# Fitting a minibinder to a CoxG family protein

A proline sits in a loop between two strands of our target, a CoxG family protein from Hyphomicrobiales. Together with a neighboring helical surface, it forms the site for an 89-residue minibinder. All structures and binding effects here are computed and would need testing in the lab.

Target: MELYDEVAINASPKQVYAALNDLDVLKRCIPGCGGLQRLSDTELEAMVVLKIGPIKARFSGIVKLDQSGAPESFSLSGHGNGGMAGHVRGGAQVTLVADGVDRTILRYGARAEVGGKLAQLGNRLVQSTARTLSAKFFETFAVVAGGNAVQAIKR

Starting binder: GAAELWERLLDAIRDLKELVKDDPDFAEYLREILEESDEDPEAAEEIFGTLGVLVDMAEEVGDEEGDEEVQEVFREIKRIIREYKRENQ

Each mutant is built on, and compared with, the best design so far: the baseline.

## Binder helix 3 and the loop after it

Would you keep V53F/Q89R or drop it?

Result: Drop it; predicted binding suffers. Binder V53 packs against target K117, Q120 and L121, while Q89 has no steady contact. The mutant cannot be placed reliably. Phenylalanine may crowd the target helix, but the two effects aren't separated.

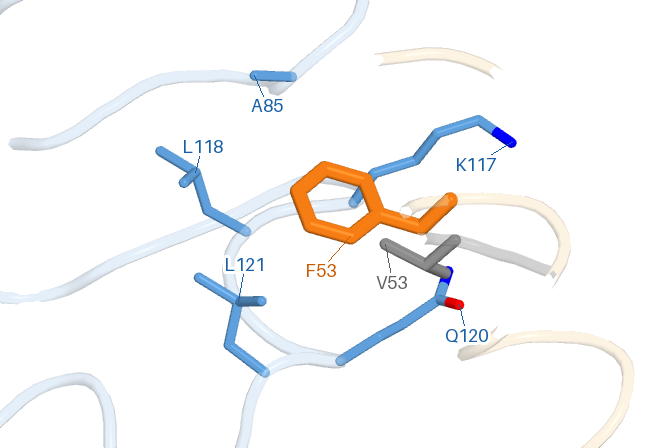
V53F near target K117, Q120 and L121, with the old side chain gray, the new one orange and target residues blue. In every panel, a dashed line is a polar contact in that particular model; the text follows the consensus of the predictions, so the two can differ.

What is the expected outcome of D63L?

Result: Likely much improved. The binder's loop aspartate has no lasting contact, whereas leucine reaches target P54 and I55, plausibly covering nonpolar surface that a charge suits poorly. Binder D23 trades its salt bridge with target K51 for a hydrogen bond to the G53 backbone, and binder G62 gains a backbone bond with target K56. This becomes the baseline.

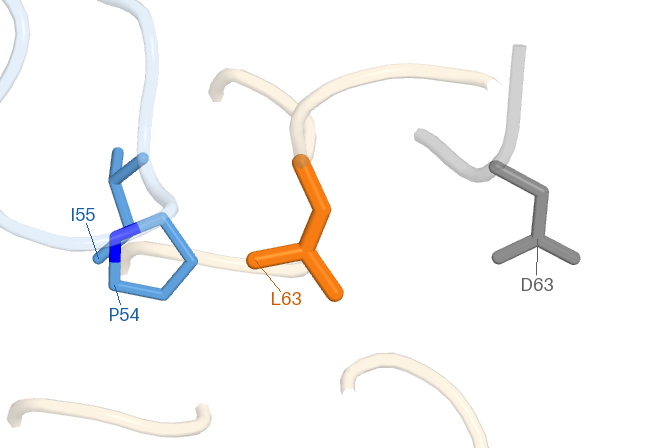
D63L beside target P54 and I55, with the old binder laid onto the new pose.

With A58I, would the complex be more or less stable?

Result: Less stable, by prediction. Binder A58 rests on target I55, but isoleucine meets P54 instead. The binder loses V20's contact with P54, D23's bond to G53 and V53's contact with L121, suggesting that the bulk shifts the fit.

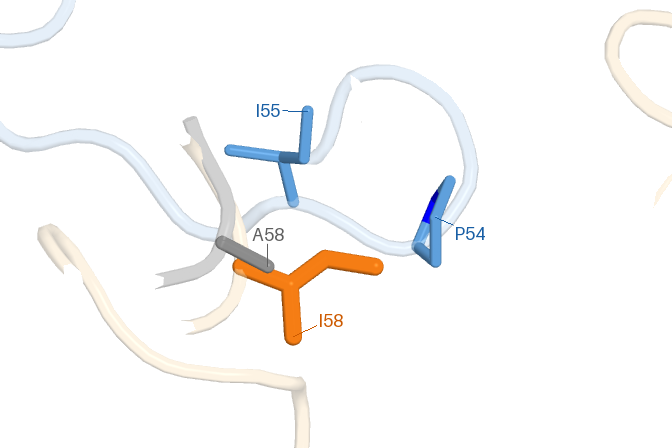
A58I with target P54 and I55.

## Polar contacts and their surroundings

Does D25N/G66M make a better or a worse binder?

Result: A better one, in the model. Binder N25 keeps aspartate's hydrogen bond to target T132 and adds one to the S128 backbone, as an amide donor can. M66 covers target P54 and I55, where glycine made no steady contact, while binder L63 leaves them and G62 loses its backbone bond. Either substitution could be responsible, and both carry forward.

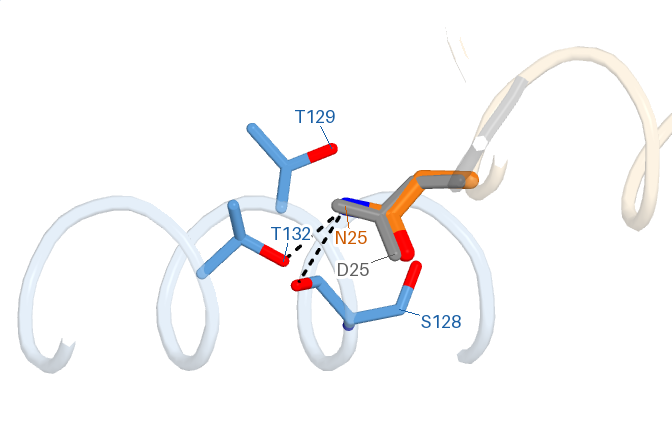
D25N with target S128, T129 and T132.

Is D23H one to keep?

Result: Drop it; binding is expected to weaken. Histidine retains aspartate's hydrogen bond to the target G53 backbone and adds packing on P54, so the contacts don't explain the decline.

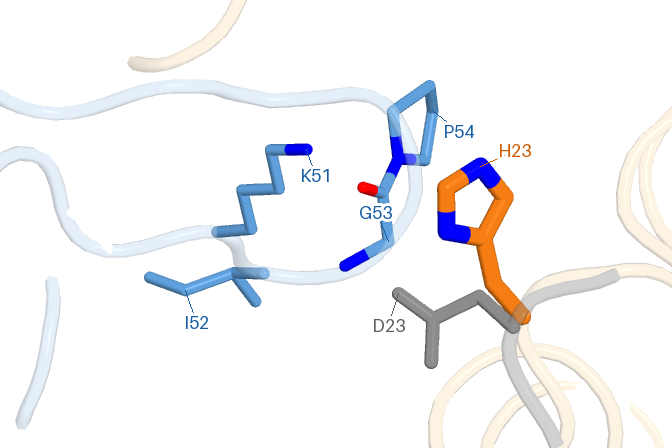
D23H beside target I52, G53 and P54.

How should E32D compare with the baseline?

Result: Likely comparable. The shorter acid still forms a salt bridge with target R124, whose flexible side chain can presumably adjust. The baseline keeps E32.

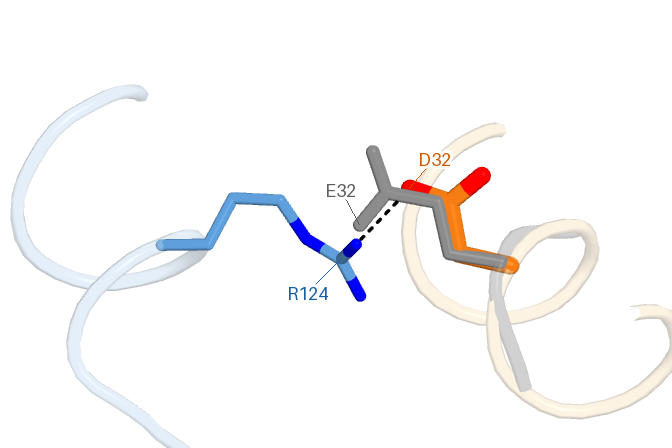
E32D with target R124.

## Packing around the target's loop and helix

Would F26M/L54R make the complex more or less stable?

Result: Far less stable, as modelled, with no dependable pose. In the baseline, binder F26 spans target I52, G53, P54 and L125, and binder L54 touches target L121. Losing the ring or putting a charge against leucine could each disrupt this nonpolar patch.

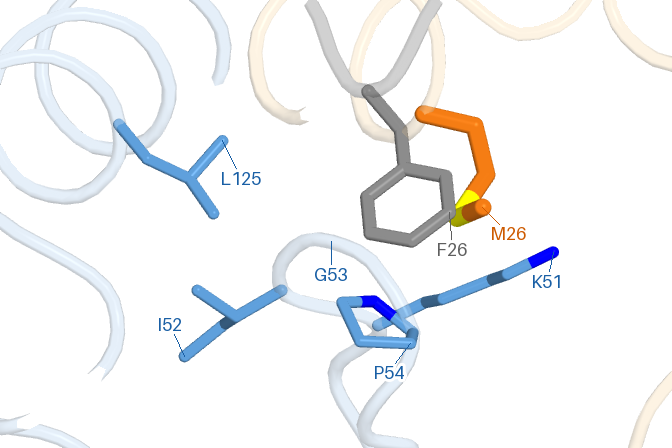
F26M with target I52, G53, P54 and L125.

Is the binder better or worse with E32I/F74Q?

Result: Much worse, by prediction, and its placement becomes uncertain. Isoleucine cannot replace binder E32's salt bridge with target R124, and glutamine is a polar substitute for the F74 ring against target P54. Either loss may matter.

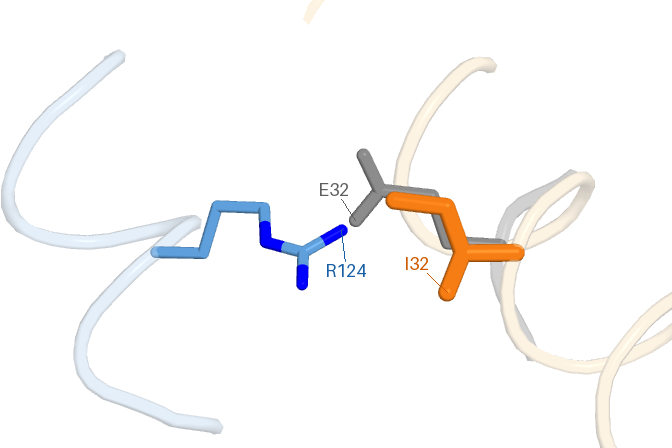
E32I near target R124, with the mutant laid onto the earlier design's pose.

Keep or drop M57N/E60D?

Result: Drop it; computed binding suffers badly. Binder N57 keeps methionine's neighbors, target I55, K117 and L121, and bonds to the K117 backbone. D60 stays on target M84 and gains a salt bridge with K117. However, binder V53 loses K117 and A58 loses I55. The new polar contacts may not repay placing an amide among nonpolar side chains.

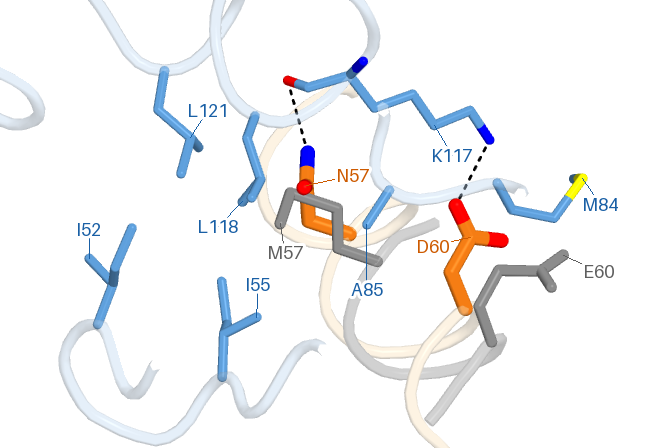
M57N/E60D with target I55, M84, K117 and L121.

What should we expect from W6L/V53A?

Result: Likely severely impaired, with no trustworthy pose. Alanine offers less surface than binder V53 to target K117, Q120 and L121. Binder W6 has no steady target contact but might support the fold, so the cause stays open.

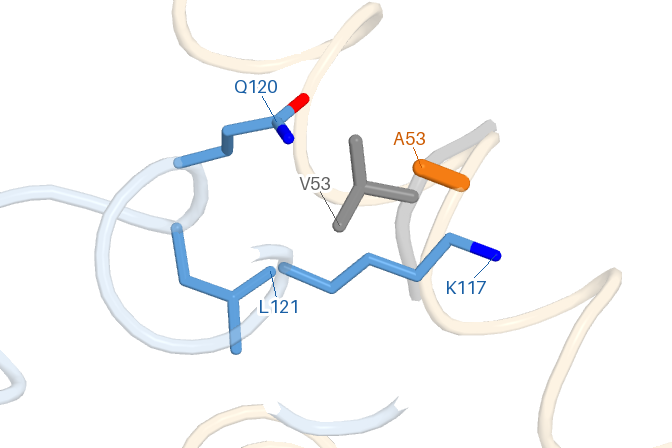
V53A near target K117, Q120 and L121, with the mutant laid onto the earlier design's pose.

Does the complex gain or lose stability with F26L/E32P?

Result: It loses a great deal, in the prediction. Of binder F26's four target partners, leucine retains only I52, and binder V20 leaves P54. Proline at 32 gives up the salt bridge, scarcely reaches target R124 and may also distort binder helix 2.

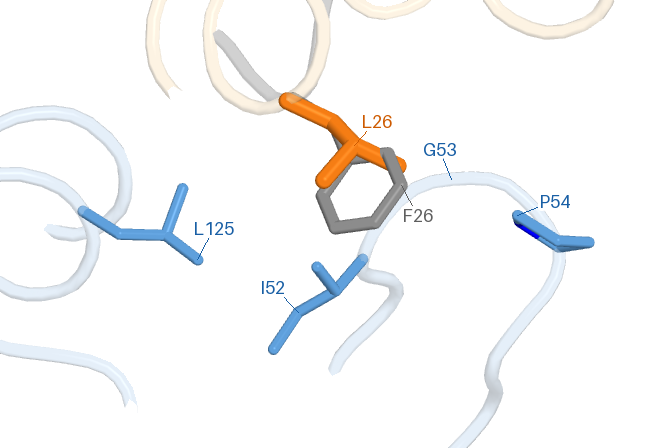
F26L with target I52, G53, P54 and L125.

Would Y29W/V61A give a better or a worse binder?

Result: A better binder is predicted. Like tyrosine, binder W29 bonds to the target L121 backbone and packs against L121 and L125. Position 61 only grazes target I55 and K56, before and after. Binder L54 and F74 gain contact with I55, while M57 moves from I55 to target L118. The larger ring, the smaller alanine or both may allow this repacking. The pair joins the baseline.

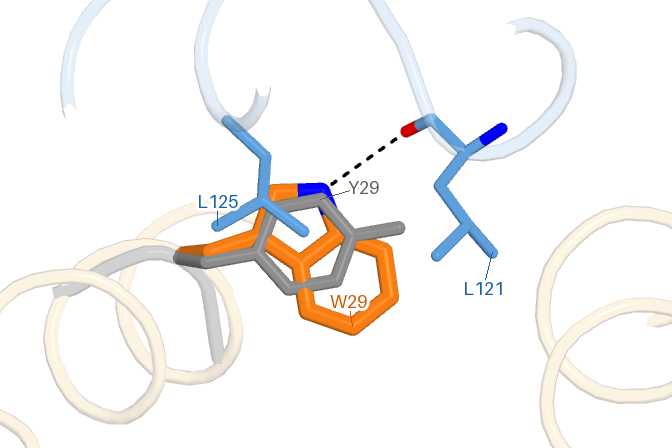
Y29W with target L121 and L125.

Would you keep D23H/V53A?

Result: Drop it; predicted binding falls sharply, and no reliable pose emerges. In the baseline, binder D23 bonds to target G53, and binder V53 sits against K117, Q120 and L121. Histidine alone was unfavorable earlier, and the smaller alanine may compound that.

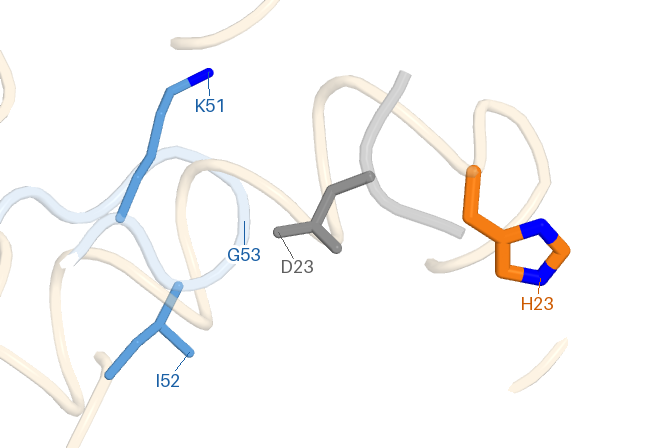
D23H near target I52 and G53, with the mutant laid onto the earlier design's pose.

## Binder helices 3 and 4

Where is V70T expected to stand against the baseline?

Result: Likely comparable. Binder threonine has much the same shape as valine and still touches target P54, so a hydroxyl seems tolerable here. V70 stays.

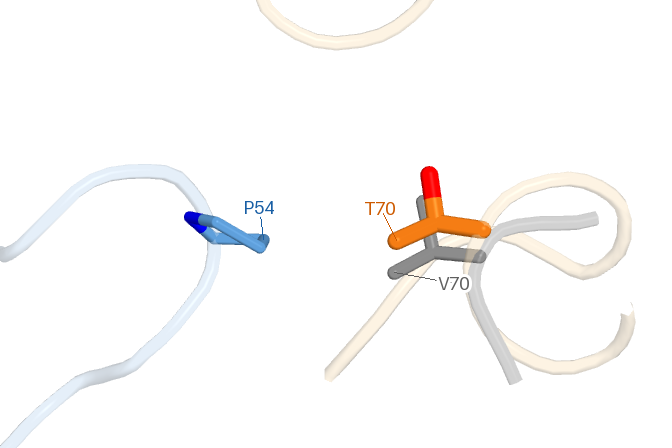
V70T with target P54.

Would E60D/V70T leave the complex more or less stable?

Result: About equally stable, as computed. Binder T70 keeps the P54 contact, and D60 keeps M84 while adding a salt bridge to target K117, with no evident benefit. This points to M57N as the likelier problem in M57N/E60D, though the baseline differed. Neither substitution is kept.

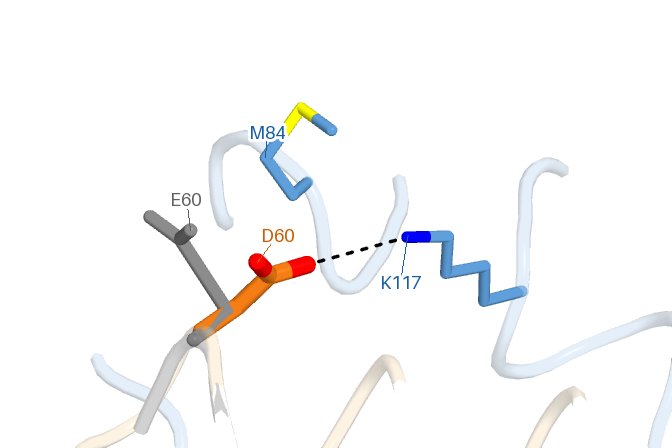
E60D with target M84 and K117.

## What this target wants

The best design is the Y29W/V61A mutant, which also carries D25N, D63L and G66M. It has a confidently modelled interface and is predicted to bind far better than the start.

Final binder: GAAELWERLLDAIRDLKELVKDDPNFAEWLREILEESDEDPEAAEEIFGTLGVLVDMAEEAGLEEMDEEVQEVFREIKRIIREYKRENQ

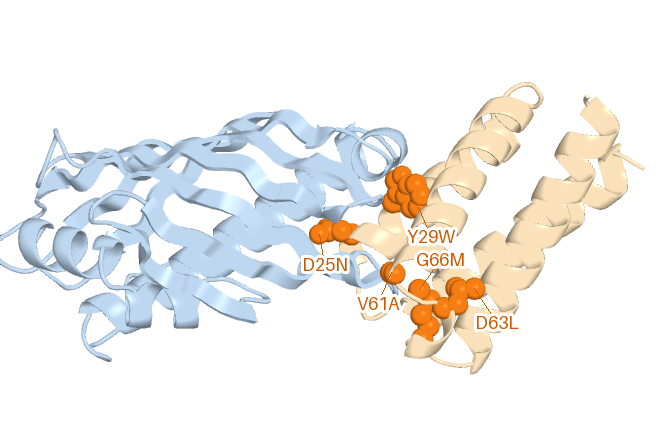
The final complex, with the target pale blue, the binder pale orange and side chains that differ from the start as orange spheres.

The predictions favor nonpolar cover for target P54 and I55, supplied by binder V20, F26, A58, M66, V70 and F74, with position 58 kept small. Leucine at 63 brings the clearest single gain, although M66 later takes over its contacts. Against the target helix around L121, they favor an aromatic at binder 29 and hydrophobic V53, L54 and M57.

The preferred polar partners are binder D23 for the target G53 backbone, N25 for S128 and T132, and acids at 32 and 56 for R124 and K117. E32D, V70T and E60D/V70T look neutral.

The models argue against A58I and D23H. They also disfavor resizing binder V53, replacing F26, losing the acid at 32, or making 54, 57 or 74 polar, though those warnings all rest on paired substitutions.